# Designing a minibinder against a CHRD domain protein

The target is a CHRD domain-containing protein from a Gemmatimonadota bacterium, and the sequence used may represent just one domain.

Target sequence: MRTALLTATLAGLALVAPAAAQTPSQPTPRKRVPNQPAPRRSGPHEVFVAVLSGAYEVPAVETHATGTGELTWTGTELRYQVHVESIRDVTGAYVHIGRAGAAAPAVADLFEGVKAGPVSGLLARGTLTRAQLHETTVARLLRALRDDNAYVTVHTLARRGGALRGQLRVQPIMASR

The site spans strands carrying the target's Val49, Val51, Ser53 and Thr66, a short helix with Ala55 and Tyr56, and a loop with Glu62 and His64. The binder has 69 residues and two main helices.

Starting binder: MKLKLTKEQKKRFIRFFKQQGKDHKKLHKKRLKQMKKNGASKKEIQQAKRAHKYFQKFIQKQIKEGKKA

This is the structural model for those sequences.
Amino acid sequence: MRTALLTATLAGLALVAPAAAQTPSQPTPRKRVPNQPAPRRSGPHEVFVAVLSGAYEVPAVETHATGTGELTWTGTELRYQVHVESIRDVTGAYVHIGRAGAAAPAVADLFEGVKAGPVSGLLARGTLTRAQLHETTVARLLRALRDDNAYVTVHTLARRGGALRGQLRVQPIMASR
Amino acid sequence: MKLKLTKEQKKRFIRFFKQQGKDHKKLHKKRLKQMKKNGASKKEIQQAKRAHKYFQKFIQKQIKEGKKA
Repeated sequence: MRTALLTATLAGLALVAPAAAQTPSQPTPRKRVPNQPAPRRSGPHEVFVAVLSGAYEVPAVETHATGTGELTWTGTELRYQVHVESIRDVTGAYVHIGRAGAAAPAVADLFEGVKAGPVSGLLARGTLTRAQLHETTVARLLRALRDDNAYVTVHTLARRGGALRGQLRVQPIMASR
Repeated sequence: MKLKLTKEQKKRFIRFFKQQGKDHKKLHKKRLKQMKKNGASKKEIQQAKRAHKYFQKFIQKQIKEGKKA
């Protein structure tokens, strides 16, 4: 349903505001402070968001399924969330290093297993560990993310080569408290 | 309960999806050009066009929902 995908995307976007949207260092009223939800650890987060669609697959996949992938660099960890909607029989979700339209092997596992039947909402979340990385490091992946050189895929039993894909795009860093 | 958005959150959400739509239009144009140059079948070209159509409809839906939130 649209509400779950909207909520997930907005949560990511709310943590990262464009510089213009922040109106930074303006002598603004306290109530106009850019959406700084209660941050636990000070410091800027780098957020990378992918809109997942069959339209981004190579070759294109005609599907109503959609999703979002979000990777967040906290300064010490890469955290991730994957949300999906109108999809079923999910078998995996991965990060790849490559340009839009390219085909590259996965370098990180975000989800592995089988979620049989319909899936709507949160598919996976966590902090990337060394065990989830393949032939890469967090440092290399972060460099790729900053260079628009990484994408997310979601795979299903019906589309083992990938049902959804989206390029991870850096979002502007907002001032943190 | 429904999530309420601030004006700033609405602007960022809408801008994000508008940019996704623009980026995909560029990708789609390049993809079609390459497919035709490489002799892609009529069926393959139509599949790519329909996938693009679904994506643009999804983008417009997200923009509309962002304005309502």

All structures here are modelled, so every effect on binding is a prediction rather than a measurement. Each variant is compared with its parent, the best design up to that point, and substitutions are always in the binder.

## The binder's terminal loops and helices

What comes of valine in place of Ala48, in helix 2, with leucine in place of the terminal Ala69? The variant scores below the parent. The alanines only graze the target, at Ala60 and Leu6 respectively, and the variant cannot be placed reliably. Such faint contacts do not explain the decline.

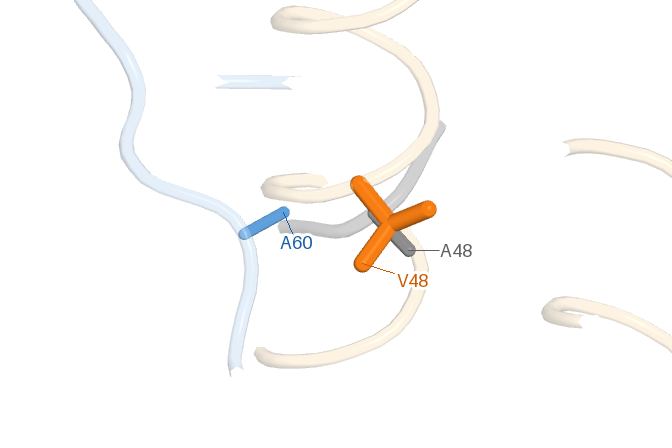
Valine in place of Ala48 near the target's Ala60, with the old side chain gray, the new one orange and target residues blue. The close-ups each come from a single predicted structure, whose polar contacts are dashed; the text counts only contacts that most of the models share.

How does lysine in place of Leu5, in the N-terminal loop, fare? It is predicted to be deleterious. Leu5 rests against the target's Leu10, while the variant's binding mode is uncertain. A charged side chain is plausibly a poor partner for that leucine.

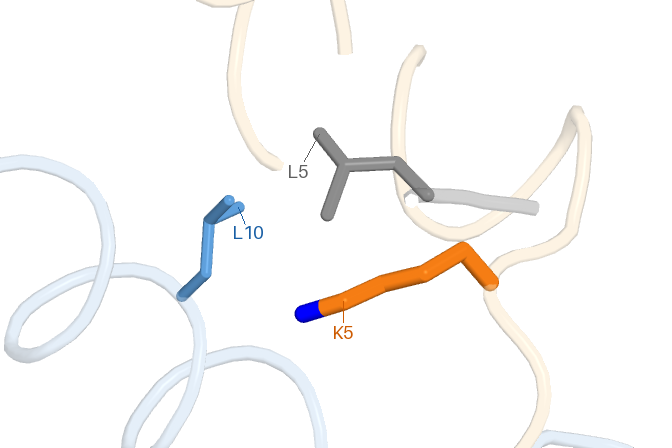
Lysine in place of Leu5, overlaid on the parent's pose beside the target's Leu10.

What about aspartate in place of His24, in helix 1, with tyrosine in place of Arg50, in helix 2? The modelled interaction gets much weaker. In the parent, His24 lies against the target's Ala55 and Tyr56, and Arg50 forms a salt bridge with its Glu62. No dependable pose emerges. Aspartate has no ring for packing and tyrosine no positive charge, so either could be responsible.

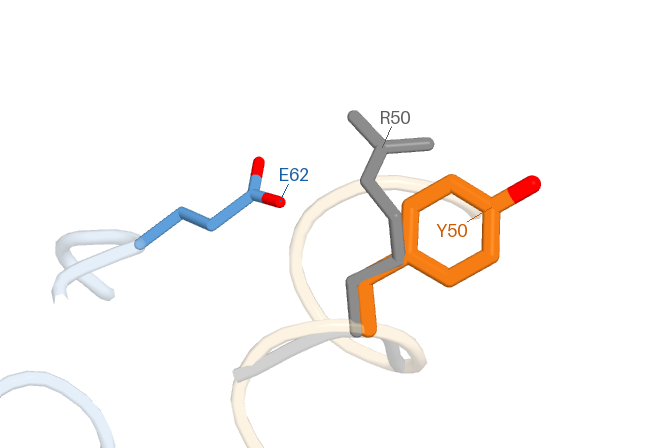
Tyrosine in place of Arg50, overlaid on the parent's pose beside the target's Glu62.

How does helix 2 respond to glutamine in place of Ala48 and tyrosine in place of Phe58? The result is a poorer predicted binder. Ala48 merely brushes the target's Ala60, but Phe58 sits against its Leu5, Val51 and Thr66. An added hydroxyl may be awkward there, though the pose is unresolved and the two substitutions cannot be separated.

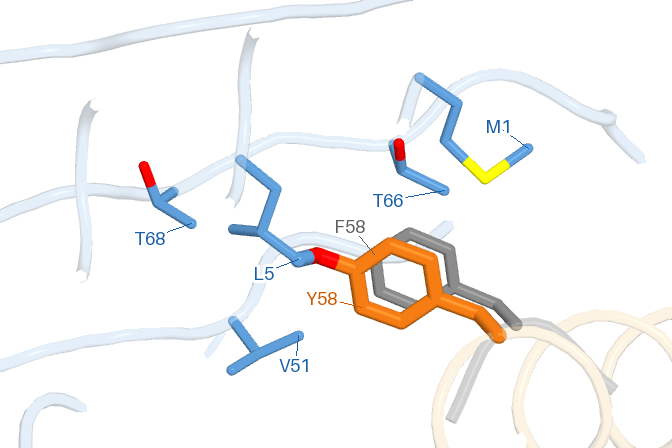
Tyrosine in place of Phe58, with the target's Leu5, Val51, Thr66 and Thr68.

## Around the target's N-terminal segment

What does lysine in place of Arg12 do in helix 1? By the model, the variant is less likely to bind. Arg12 leans on the target's Ala17, and the lysine version has no trustworthy placement. The charge is unchanged, so the broad, flat end of arginine may offer packing that lysine lacks.

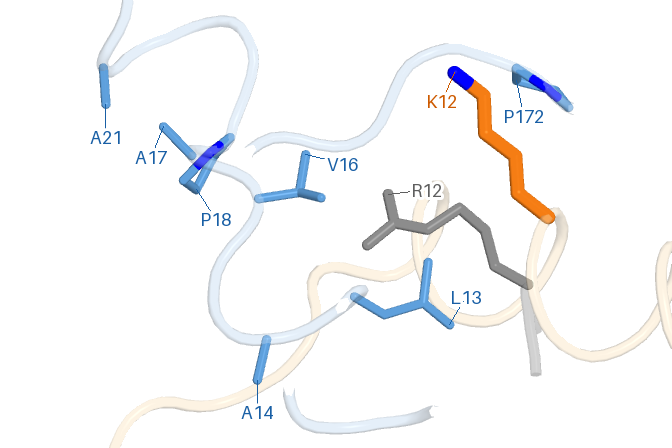
Lysine in place of Arg12, with target residues including Ala17 and Pro172.

How does tryptophan in place of Leu5 compare? It scores below the parent. The leucine's contact with the target's Leu10 gives way to an uncertain pose. Since both lysine and tryptophan lose here, the fit may depend on leucine's size and shape as well as its hydrophobicity.

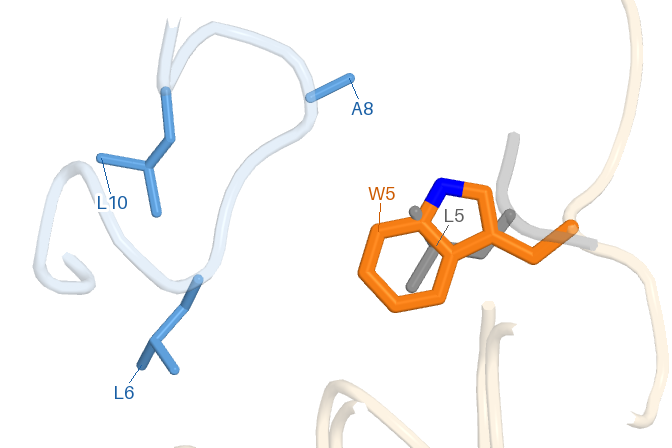
Tryptophan in place of Leu5, with the target's Leu6, Ala8 and Leu10.

What follows from tryptophan in place of Phe17, in helix 1? The modelled interaction weakens. Phe17 nestles against the target's Thr9 and Val51. The larger ring may crowd that space, but there is no reliable structure to confirm it.

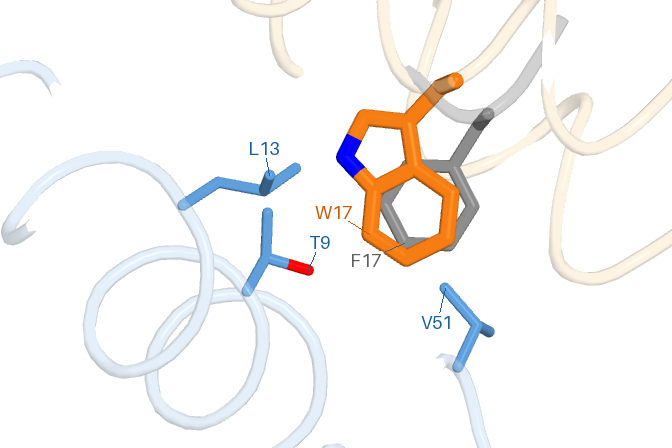
Tryptophan in place of Phe17, with the target's Thr9, Leu13 and Val51.

What is the effect of alanine in place of both Leu3 and Leu27? The pair is predicted to be deleterious. Leu3 touches the target's Thr7 and Leu10, and Leu27, in helix 1, covers its Tyr56. The variant settles into no clear pose. Both substitutions remove nonpolar surface, and either loss might matter.

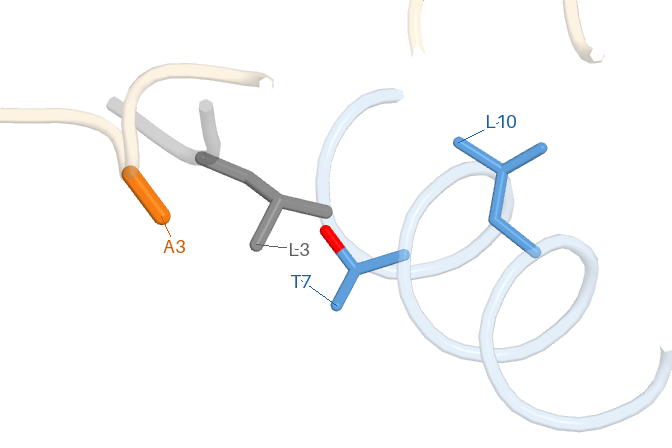
Alanine in place of Leu3, with the target's Thr7 and Leu10.

And methionine in place of Phe16, in helix 1, with glutamine in place of Glu65, in helix 2? This is a poorer predicted binder. Phe16 contacts the target's Thr9, Val49, Val51 and Gln171, while Glu65 pairs with its Arg2. The variant gives up a rigid ring and a charge together, and its doubtful pose cannot show which matters more.

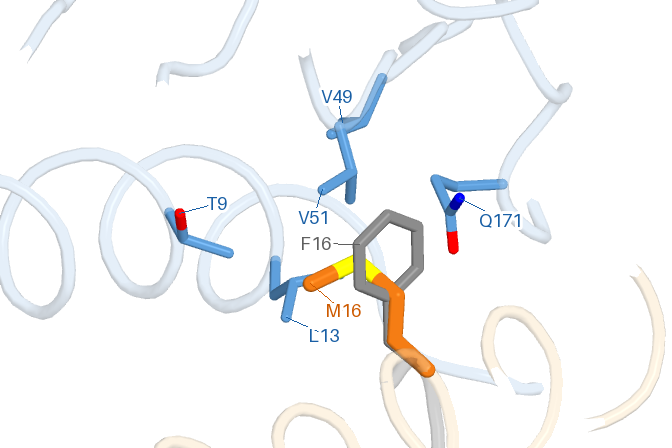
Methionine in place of Phe16, overlaid on the parent's pose with the target's Thr9, Val49, Val51 and Gln171.

## The strands and the short helix at Tyr56

What happens with glutamate in place of Gln20, in helix 1? The variant scores far above the parent. Like glutamine, Glu20 lies against the target's Val51 and hydrogen-bonds to its Tyr56, and it adds a hydrogen bond to the target's Gln26. A carboxylate is a strong acceptor, which may suit the tyrosine hydroxyl.

The binder also shifts. His24 gains a hydrogen bond to the target's Ser53, and Phe58 reaches its Gly67 and Thr68. Meanwhile, Arg50 leaves the target's Glu62, and Arg31 loses its bond to the backbone of the target's Glu57. The benefit may come from this whole rearrangement. This variant becomes the parent.

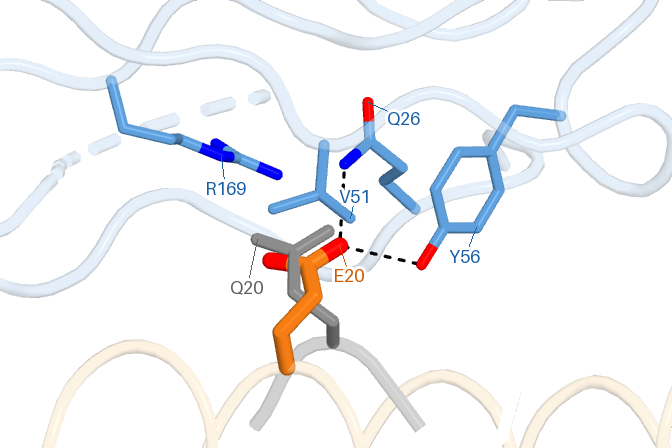
Glutamate in place of Gln20, with the target's Gln26, Val51, Tyr56 and Arg169.

How does histidine in place of Phe58 fare on this parent? The modelled interaction gets much weaker. Phe58 spans the target's Val51, Thr66, Gly67, Thr68 and Glu85, whereas histidine retains only Thr66 and Gly67. The binder moves, and its Phe16 also loses the target's Val51. The smaller, more polar ring seems to cover these strands poorly.

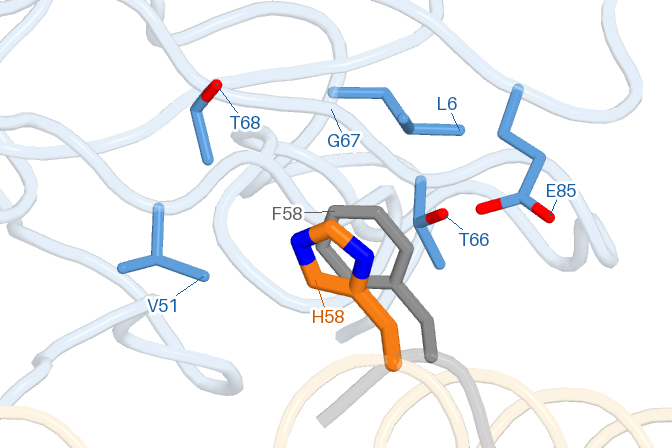
Histidine in place of Phe58, with the target's Val51, Thr66, Gly67, Thr68 and Glu85.

What about lysine in place of His24? It is predicted to be strongly deleterious. His24 hydrogen-bonds to the target's Ser53 while resting on its Ala55 and Tyr56, and the variant has no convincing pose. A compact polar ring can probably do both jobs in a way that flexible lysine cannot. The earlier variant containing aspartate here is consistent with that reading.

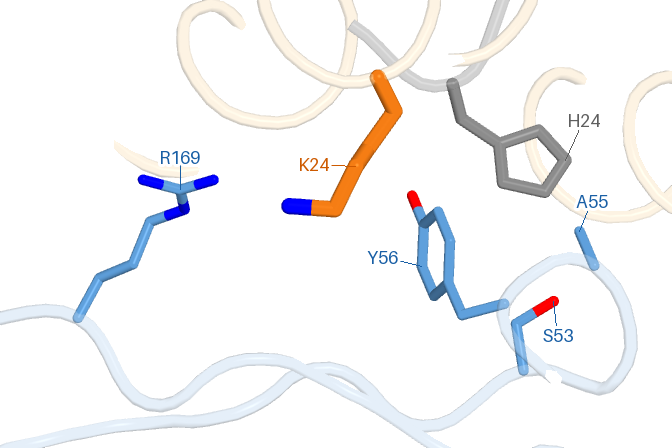
Lysine in place of His24, with the target's Ser53, Ala55, Tyr56 and Arg169.

What does aspartate in place of Phe55 do in helix 2? By the model, binding becomes far less likely. Phe55 presses on the target's Val51 and Ser53, while aspartate only hydrogen-bonds to Ser53. As the binder shifts, Phe16 loses the target's Val51, and His24 loses its Ser53 and Ala55. New contacts, including a salt bridge from Glu20 to the target's Arg30, apparently cannot replace the packing around the ring.

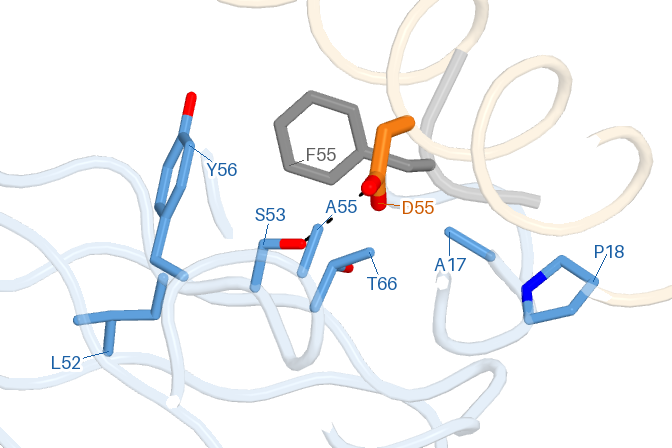
Aspartate in place of Phe55, with target residues including Ser53, Ala55 and Tyr56.

How does arginine in place of Lys36, in helix 1, combine with histidine in place of Phe58? The variant scores far below the parent. Neither side chain at position 36 makes lasting contact with the target. His58 now hydrogen-bonds to the target's Thr66, Thr68 and Gly67 backbone, but the pose shifts, and both it and Phe16 lose the target's Val51. Histidine alone was already a large setback, which suggests that these polar bonds cannot stand in for nonpolar coverage.

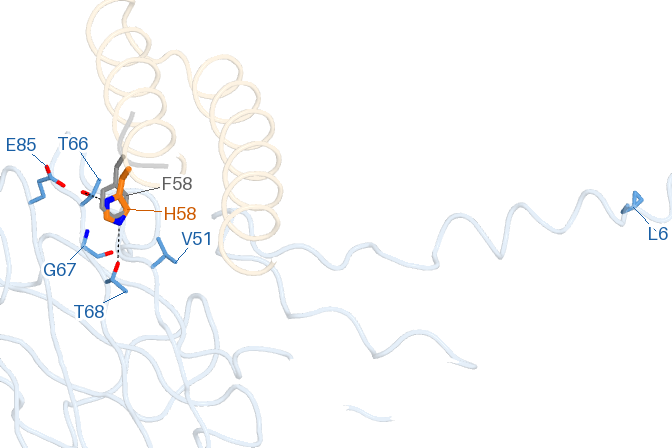
Histidine in place of Phe58 in the variant that also carries Arg36, with the target's Val51, Thr66, Gly67 and Thr68.

## Along the binder's first helix

What comes of methionine in place of Leu3 with tyrosine in place of Arg12? The result is a better predicted binder. In the parent, Leu3 touches the target's Ala11 and Arg12 its Pro172. After a shift in pose, Met3 has no persistent partner, while Tyr12 lies against both Pro172 and Ile173 of the target. Aromatic rings pack well on proline, making tyrosine a plausible contributor, though neither substitution is tested alone. Both are carried into the new parent.

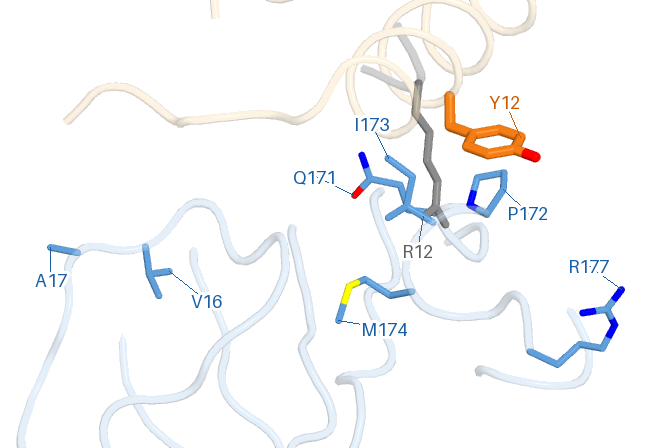
Tyrosine in place of Arg12, with target residues including Gln171, Pro172 and Ile173.

What about tryptophan in place of Phe16 with glutamine in place of Glu20? The pair is predicted to be strongly deleterious. Phe16 fits against the target's Val49 and Arg169, and Glu20 against its Val51 and Tyr56, with a hydrogen bond to the latter. The variant's placement is unreliable, so extra bulk and lost charge are both possible causes.

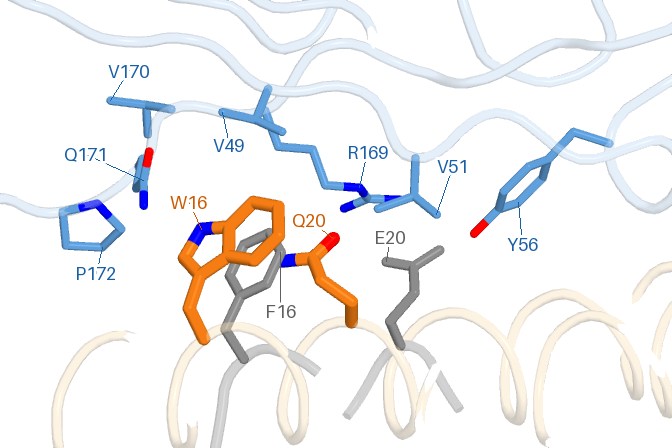
Tryptophan in place of Phe16 and glutamine in place of Glu20, with the target's Val49, Val51, Tyr56 and Arg169.

How does glutamine in place of Glu20 fare alone? The modelled interaction gets much weaker. Gln20 keeps the contact with the target's Val51 and the hydrogen bond to its Tyr56, but no longer packs against that tyrosine. The binder shifts, separating Phe16 from the target's Arg169, His24 from its Ser53 and Leu27 from its Ala55. Gains elsewhere, including a salt bridge between Asp23 and the target's Arg169, do not compensate.

Glutamate thus appears to support the wider arrangement of helix 1. Because this substitution causes a large decline by itself, the preceding variant says little about tryptophan at position 16.

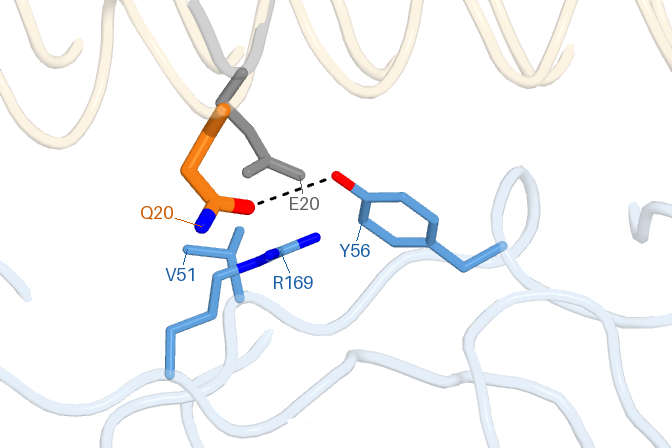
Glutamine in place of Glu20, with the target's Val51, Tyr56 and Arg169.

## What this target wants from a binder

The best design carries methionine in place of Leu3, tyrosine in place of Arg12 and glutamate in place of Gln20. It scores far above the starting binder, and its interface is modelled with confidence.

Final binder: MKMKLTKEQKKYFIRFFKQEGKDHKKLHKKRLKQMKKNGASKKEIQQAKRAHKYFQKFIQKQIKEGKKA

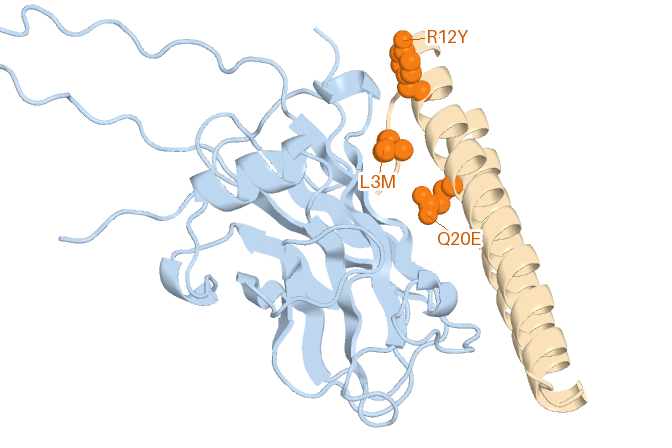
The final complex, with the target pale blue, the binder pale orange and the side chains that differ from the start as orange spheres.

The predictions most clearly favor glutamate at binder position 20, hydrogen-bonding to the target's Tyr56, since the comparison with glutamine holds in both directions. Nearby, they favor histidine at 24, which joins a bond to the target's Ser53 with packing on its Ala55 and Tyr56.

They also favor phenylalanines at 17, 55 and 58, gathered around the target's Val51. The binder's Phe16 and Leu27 extend this packing, and Tyr12 reaches the target's Pro172 and Ile173, although these choices are tested only in paired substitutions. At the edge, the binder's Lys61 forms a salt bridge with the target's Glu85, whose value is untested.

The predictions argue against glutamine at 20, lysine at 24, aspartate at 55 and histidine at 58. On the starting design, they also disfavor tryptophan at 17, lysine at 12, and lysine or tryptophan at 5. Above all, they favor keeping the target's strands covered with nonpolar rings over trading those rings for extra hydrogen bonds.